The target was the toxin component of a toxin-antitoxin system from Actinomycetota, possibly one domain of the full protein. In such systems the toxin can halt the cell's own growth until its antitoxin neutralizes it.

Target sequence: MASERVFVLDQVPQRHPNVTKDDAATAWNHCLACTPAFDKDPDRYIAIGIDGKGRYVELVVIRKPGGLWLVIHAQTPPEQDIKRRLGFGRGN

Structures and outcomes alike were computed, not measured: each design was ranked by how its interface looked in a predicted structure, so whether any of them really binds is unknown.

The starting design was a minibinder of 67 residues, and it served as the first reference.

Starting binder sequence: MDFIDSMSEEELEKLVIKIAKEFNLPLSRFLSNVKKSDDSATRRRFYKAAYDLFKEKPGFFERIFGR

In its modelled pose, the second and third helices of the binder lay against the target. From helix 2, Arg29 rested on target Trp28 and Asn29, Phe30 on target His30 and Leu32, and Asn33 on target Asn29 and His30, with a side-chain hydrogen bond to the backbone of Asn29. From helix 3, Phe46 covered target His30, Ile50 and Asp51, while Ala49 touched Ile50 and Tyr56. Farther along, Ala50, Leu53 and Phe54 met a greasy patch around target Leu32, Tyr56 and Phe88, and Glu56 formed a salt bridge with target Lys83. Two loop residues, Leu27 and Lys57, touched target Leu32 and Phe88.

The first mutant carried V34N, in helix 2. Val34 had only grazed target His30. The mutant ranked level with the reference, which was kept. Asn34 made the same glancing contact, and binder Lys57 gained a side-chain hydrogen bond to the backbone of target Gly87. With so little contact at position 34, a change in polarity probably had little to act on.

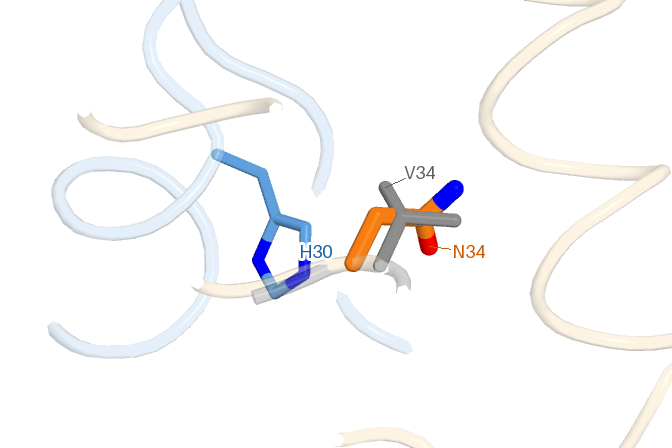
V34N beside target His30, with the old side chain in gray, the new one in orange and the target in blue. The close-ups each come from a single predicted structure, whose polar contacts are dashed; the text goes by what most predictions agree on, which may be fewer bonds.

Next came R29H, also in helix 2, where Arg29 had lain against target Trp28 and Asn29. This too ranked about even, and the reference did not change. His29 kept its contact with Asn29 but lost Trp28, and binder Glu56 no longer touched target Phe88. Histidine is shorter than arginine but still polar, which may be why enough of the contact survived.

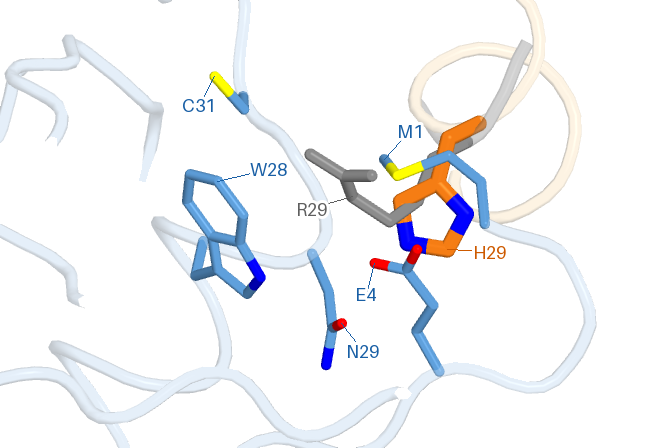
R29H among target residues Met1, Glu4, Trp28, Asn29 and Cys31.

The following mutant had F30I, one residue along helix 2. Phe30 had filled the space against target His30 and Leu32. It ranked far worse, and the reference stood. The prediction did not settle on a trustworthy placement, so there were no new contacts to read. Isoleucine is smaller and has no aromatic ring, so it probably covered His30 and Leu32 less well.

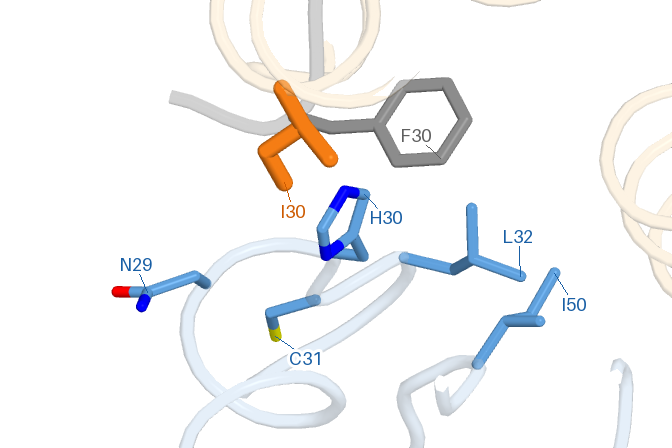
F30I near target residues Asn29, His30, Cys31, Leu32 and Ile50.

A49R changed the middle of helix 3. Ala49 had touched target Ile50 and Tyr56, and its backbone had hydrogen-bonded to Tyr56. The mutant ranked better and became the new reference, so A49R was carried forward. Arg49 kept all of those contacts, reached target Gly54 and hydrogen-bonded through its side chain to the Gly54 backbone. Elsewhere, the side chains of binder Arg45 and Lys57 gained hydrogen bonds to the backbones of target Gly52 and Gly87, and the Leu53 backbone gained one to Tyr56; Arg29 lost Asn29. The longer, polar side chain likely helped by reaching a partner that alanine could not.

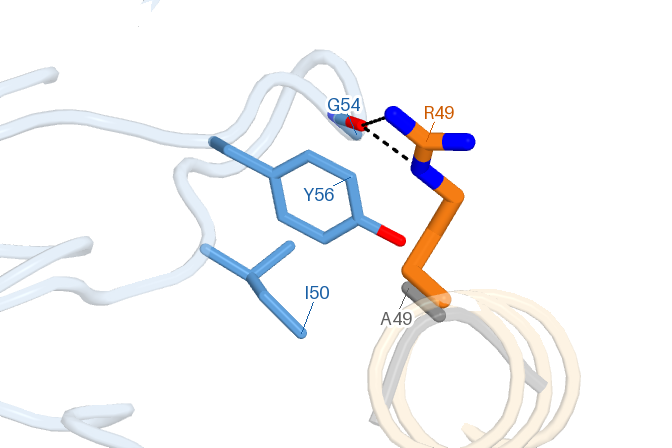
A49R against target residues Ile50, Gly54 and Tyr56.

Two substitutions then came together, S37H and L53F. Ser37, in the loop after helix 2, had no steady contact with the target; Leu53, in helix 3, had covered target Leu32, Tyr56 and Phe88. The pair ranked about the same as the reference, and neither was kept. His37 hydrogen-bonded to target His30, Phe53 added Ile48 to its contacts, and binder Arg29 formed a salt bridge with target Glu4. Against that, Arg49 no longer lay against Gly54, Ala50 lost Leu32, and Glu56 lost its salt bridge with Lys83. The gains and losses may simply have offset each other.

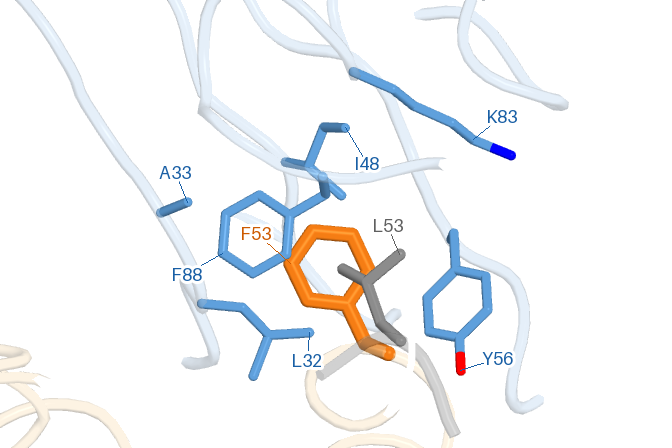
L53F, from the mutant that also carried S37H, near target residues Leu32, Ala33, Ile48, Tyr56, Lys83 and Phe88.

R45Y followed, near the start of the contact stretch of helix 3, where the side chain of Arg45 had hydrogen-bonded to the backbone of target Gly52. It ranked worse, and the reference was retained. Tyr45 lay against target Gly54 instead and made no hydrogen bond, while Arg49 lost its own contact with Gly54. Arg29 regained Asn29, evidently too little to compensate. Tyrosine has neither the charge nor the flexible length of arginine, a likely handicap here.

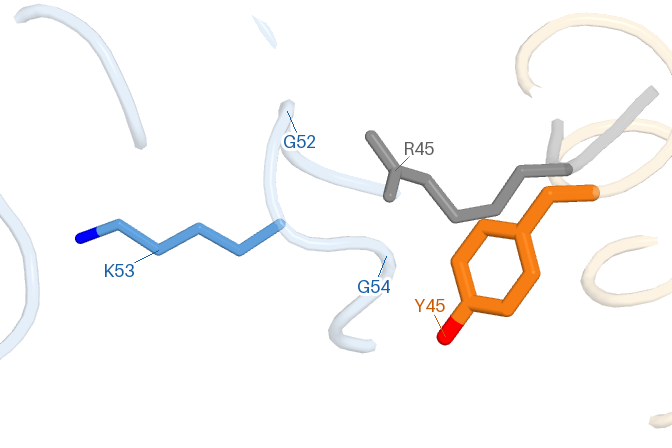
R45Y near target residues Gly52, Lys53 and Gly54.

Another pair brought P26N and S37H together, both in loops. Neither Pro26 nor Ser37 had held a steady contact with the target. This mutant ranked better, and both substitutions passed into the new reference. His37 hydrogen-bonded to target His30, and Arg29 again lay against Asn29; Arg49 lost some contact with Gly54. Asn26 still touched nothing, so the contacts do not show what it contributed, if anything. The new polar contact from His37 is a plausible source of the gain, but the two were never separated.

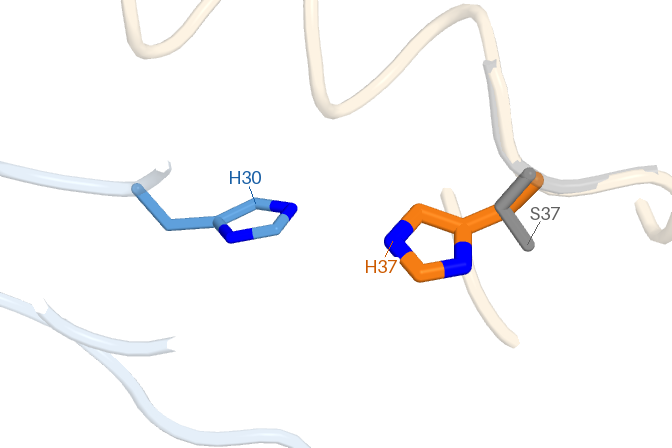
S37H, from the mutant that also carried P26N, beside target His30.

F46Y came next, in helix 3, where Phe46 had covered target His30, Ile50 and Asp51. The mutant ranked level, so Phe46 stayed in the reference. Tyr46 kept His30 and Ile50 but lost Asp51. Both side chains are aromatic and similar in size, which probably explains the small effect.

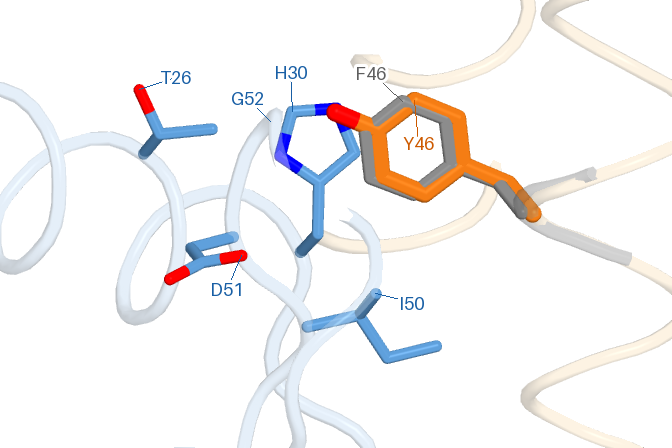
F46Y among target residues Thr26, His30, Ile50, Asp51 and Gly52.

N33F and E56P were then made together. Asn33, in helix 2, had touched target Asn29 and His30 and hydrogen-bonded to the Asn29 backbone; Glu56, at the end of helix 3, had paired with target Lys83 and shared a backbone hydrogen bond with Gly89. The mutant ranked far lower, and the reference was unchanged. No dependable pose emerged. Pro56 has no charge to offer Lys83 and Phe33 is much bulkier than asparagine, but how the blame divides is unknown.

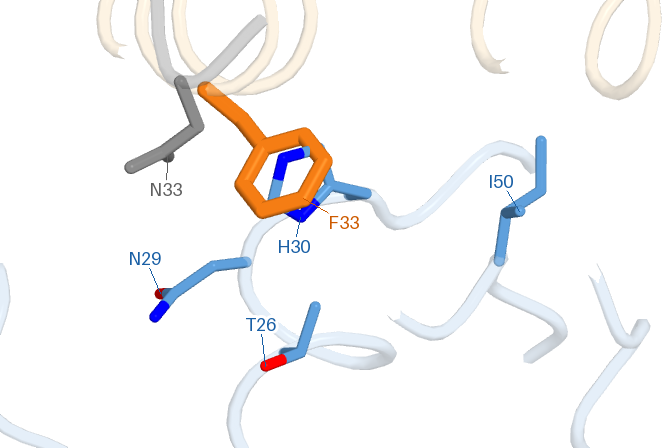
N33F, from the mutant that also carried E56P, laid onto the earlier design's pose near target residues Thr26, Asn29, His30 and Ile50.

With E56R, position 56 changed alone. Glu56 still had its salt bridge with target Lys83 and its backbone hydrogen bond with Gly89. The mutant ranked worse, and Glu56 remained. Arg56 lost both interactions and sat close to Lys83. Two positive charges repel each other, which likely accounts for at least part of the drop.

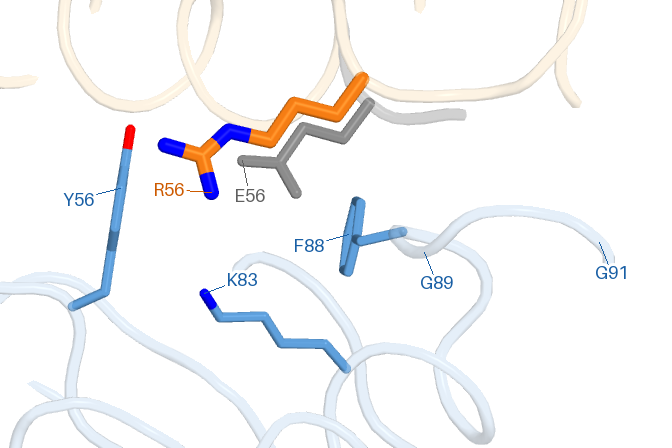
E56R near target residues Tyr56, Lys83, Phe88, Gly89 and Gly91.

N33G changed Asn33 alone, with its contacts to target Asn29 and His30 and its side-chain hydrogen bond to the Asn29 backbone. It ranked much the same, and the reference held. Gly33 gave up those contacts, but its backbone hydrogen-bonded to His30, and Arg29 picked up a contact with target Cys31. These new interactions may have made up for the missing side chain.

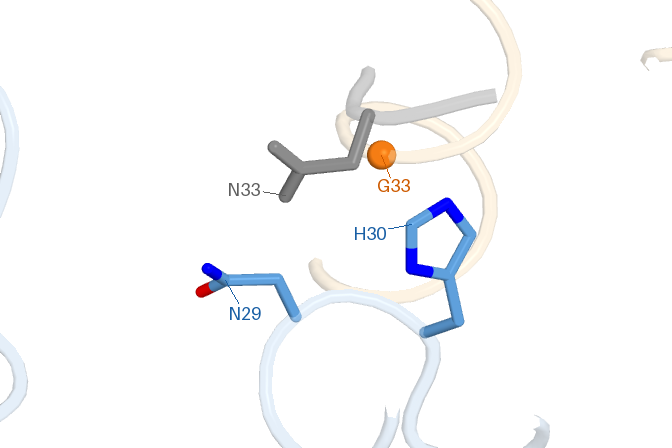
N33G near target residues Asn29 and His30.

R29A and V34Q shared the next mutant, both in helix 2. In the current reference, Arg29 formed a salt bridge with target Glu4, hydrogen-bonded to Asn29 and lay against Trp28 and Asn29; Val34 still only grazed His30. The mutant ranked far worse, and neither substitution was kept. The prediction gave no reliable placement. Alanine is short and uncharged, so it could not pair with Glu4, though V34Q may also have played a part.

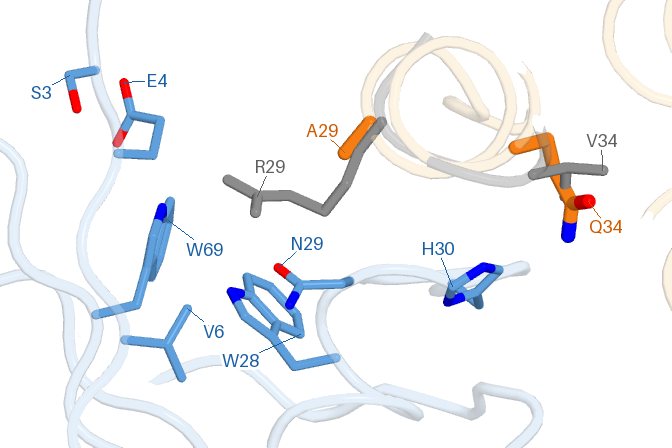
R29A and V34Q among target residues Ser3, Glu4, Val6, Trp28, Asn29, His30 and Trp69.

L53K returned to helix 3, where Leu53 had covered target Leu32, Tyr56 and Phe88 and its backbone had hydrogen-bonded to Tyr56. The result was roughly even, and Leu53 stayed. Lys53 kept every one of those contacts, yet it placed a positive charge close to Lys83. Glu56 lost its salt bridge with Lys83, and Ala50 lost Leu32. The long carbon chain of lysine probably stood in for leucine well enough to balance these costs.

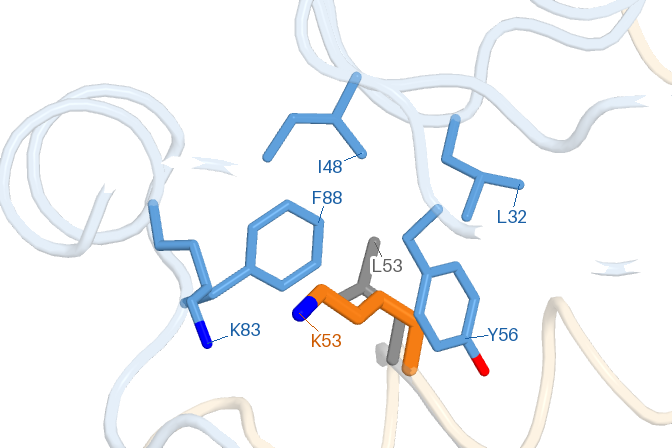
L53K near target residues Leu32, Ile48, Tyr56, Lys83 and Phe88.

F46W and R49Y arrived together in helix 3. Phe46 had covered target His30, Ile50 and Asp51; Arg49 had touched Ile50 and Tyr56, with a side-chain hydrogen bond to the Gly54 backbone. This mutant ranked far below the reference, which was kept. Trp46 actually gained contacts, with Thr26 and Gly52. Tyr49 lay against Ile50 and Gly54 but lost the side-chain hydrogen bond, and His37 lost its own to His30. The missing polar contacts may have mattered, but the two substitutions cannot be told apart.

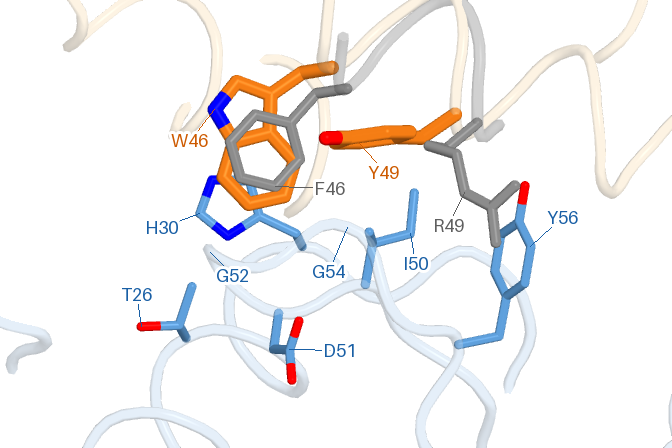
F46W and R49Y near target residues Thr26, His30, Ile50, Asp51, Gly52, Gly54 and Tyr56.

L53S took Leu53, with the same contacts as before, down to a small polar side chain. The mutant ranked about equal, and the reference did not move. Ser53 still touched Tyr56 and Phe88 and kept the backbone hydrogen bond, but lost Leu32. Phe54 lost both Leu32 and Phe88, and Glu56 lost its salt bridge, while Arg29 gained a side-chain hydrogen bond to the Trp28 backbone and Glu56 touched Gly89. So much lost contact would suggest a drop; the contacts do not explain why none was predicted.

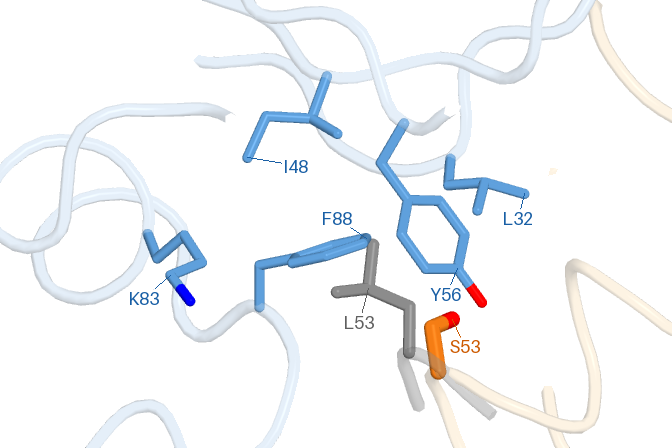
L53S near target residues Leu32, Ile48, Tyr56, Lys83 and Phe88.

R29Y and R49V replaced two arginines at once: Arg29, with its salt bridge to target Glu4 and its contacts with Trp28 and Asn29, and Arg49, with its hold on Ile50, Gly54 and Tyr56. The mutant ranked far worse, and both arginines stayed. The whole pose shifted, leaving Tyr29 without a steady contact and Val49 just grazing Ile50. Losing two positive, hydrogen-bonding side chains is a likely cause, though their shares are unknown.

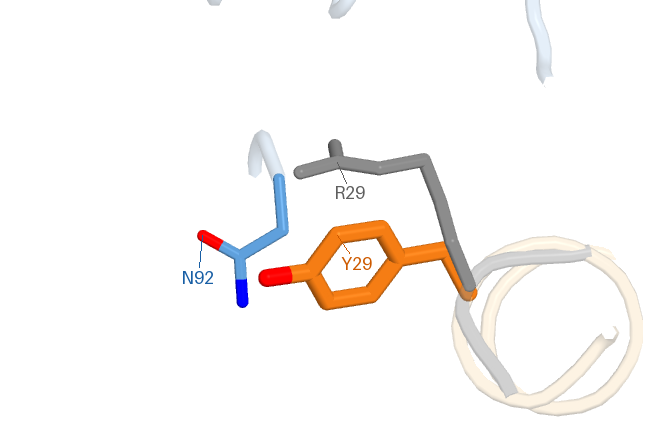
R29Y, from the mutant that also carried R49V, with the old binder laid onto the new pose near target Asn92.

L27Y and F54R came as a pair. Leu27, in the loop before helix 2, had rested on target Leu32; Phe54, in helix 3, had covered Leu32 and Phe88. The mutant ranked far lower, and neither change was adopted. Again no placement could be trusted. Arg54 would put a charge where the partners are nonpolar, a probable penalty, but L27Y could have contributed as well.

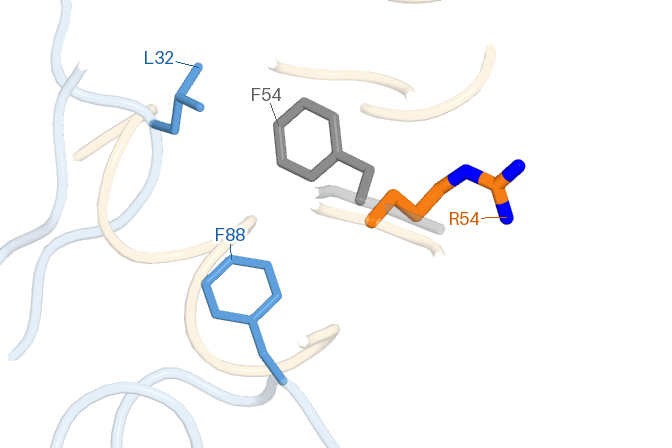
F54R, from the mutant that also carried L27Y, laid onto the earlier design's pose near target residues Leu32 and Phe88.

F46M and R49E again changed Phe46, over target His30, Ile50 and Asp51, and Arg49, bound to the Gly54 backbone and lying against Ile50 and Tyr56. The pair ranked far worse, and the reference was kept. Met46 held His30 and Ile50 but lost Asp51. Glu49 still touched Ile50 and Tyr56 and even gained a side-chain hydrogen bond to Tyr56, but lost the one to Gly54. The reversed charge at 49 and the missing aromatic ring at 46 are both possible causes.

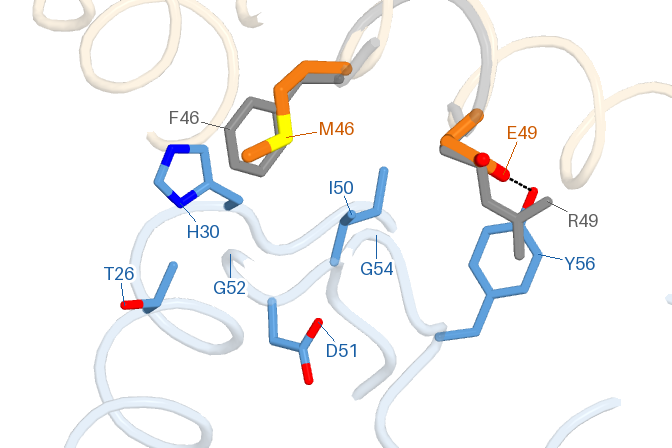
F46M and R49E near target residues Thr26, His30, Ile50, Asp51, Gly52, Gly54 and Tyr56.

The best design overall was therefore the starting binder with A49R, P26N and S37H, and it ranked better than the start.

Best binder sequence: MDFIDSMSEEELEKLVIKIAKEFNLNLSRFLSNVKKHDDSATRRRFYKRAYDLFKEKPGFFERIFGR

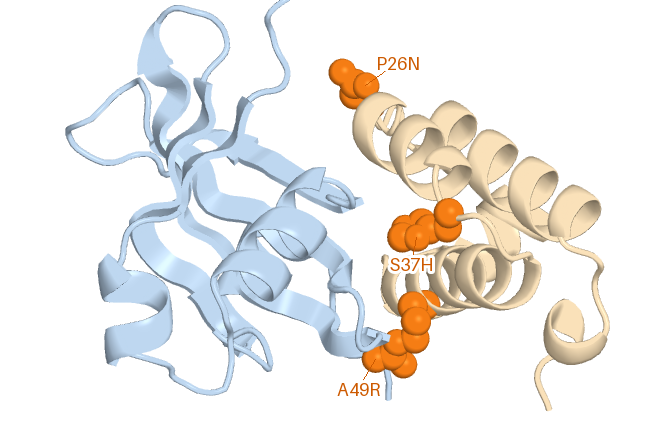
The whole complex, with the target in pale blue, the binder in pale orange and the side chains that differ from the start, at positions 26, 37 and 49, as orange spheres.

For this target, the predictions favored a binder that sets aromatic side chains on the nonpolar patches and arginines along the polar edge. Phe30 had the clearest case for an aromatic, since isoleucine alone was predicted to be far worse against target His30 and Leu32. At 46, phenylalanine and tyrosine were interchangeable; tryptophan and methionine failed only alongside changes at 49. Phe54 seemed to want to stay nonpolar against Leu32 and Phe88, but its one test was shared with L27Y.

Position 49 favored arginine, which improved on alanine and could reach the Gly54 backbone. Tyrosine, valine and glutamate there all ranked far worse, each in a pair. Arginine also beat tyrosine at 45, near Gly52. At 29, histidine was tolerated in the starting design, while alanine and tyrosine appeared only in failing pairs, so a polar side chain that can stay on Asn29 looked safest. Position 56 favored glutamate opposite Lys83; a positive charge there ranked worse.

Other positions were more forgiving. Position 53 accepted lysine and serine, and phenylalanine when paired with S37H. Asn33 could become glycine, and Val34 asparagine, with little predicted change. Histidine at 37 offered a hydrogen bond to His30, but its benefit was seen only together with P26N. What the predictions advised against was shrinking Phe30, placing a positive charge at 56 and, with less certainty, giving up the arginine at 49.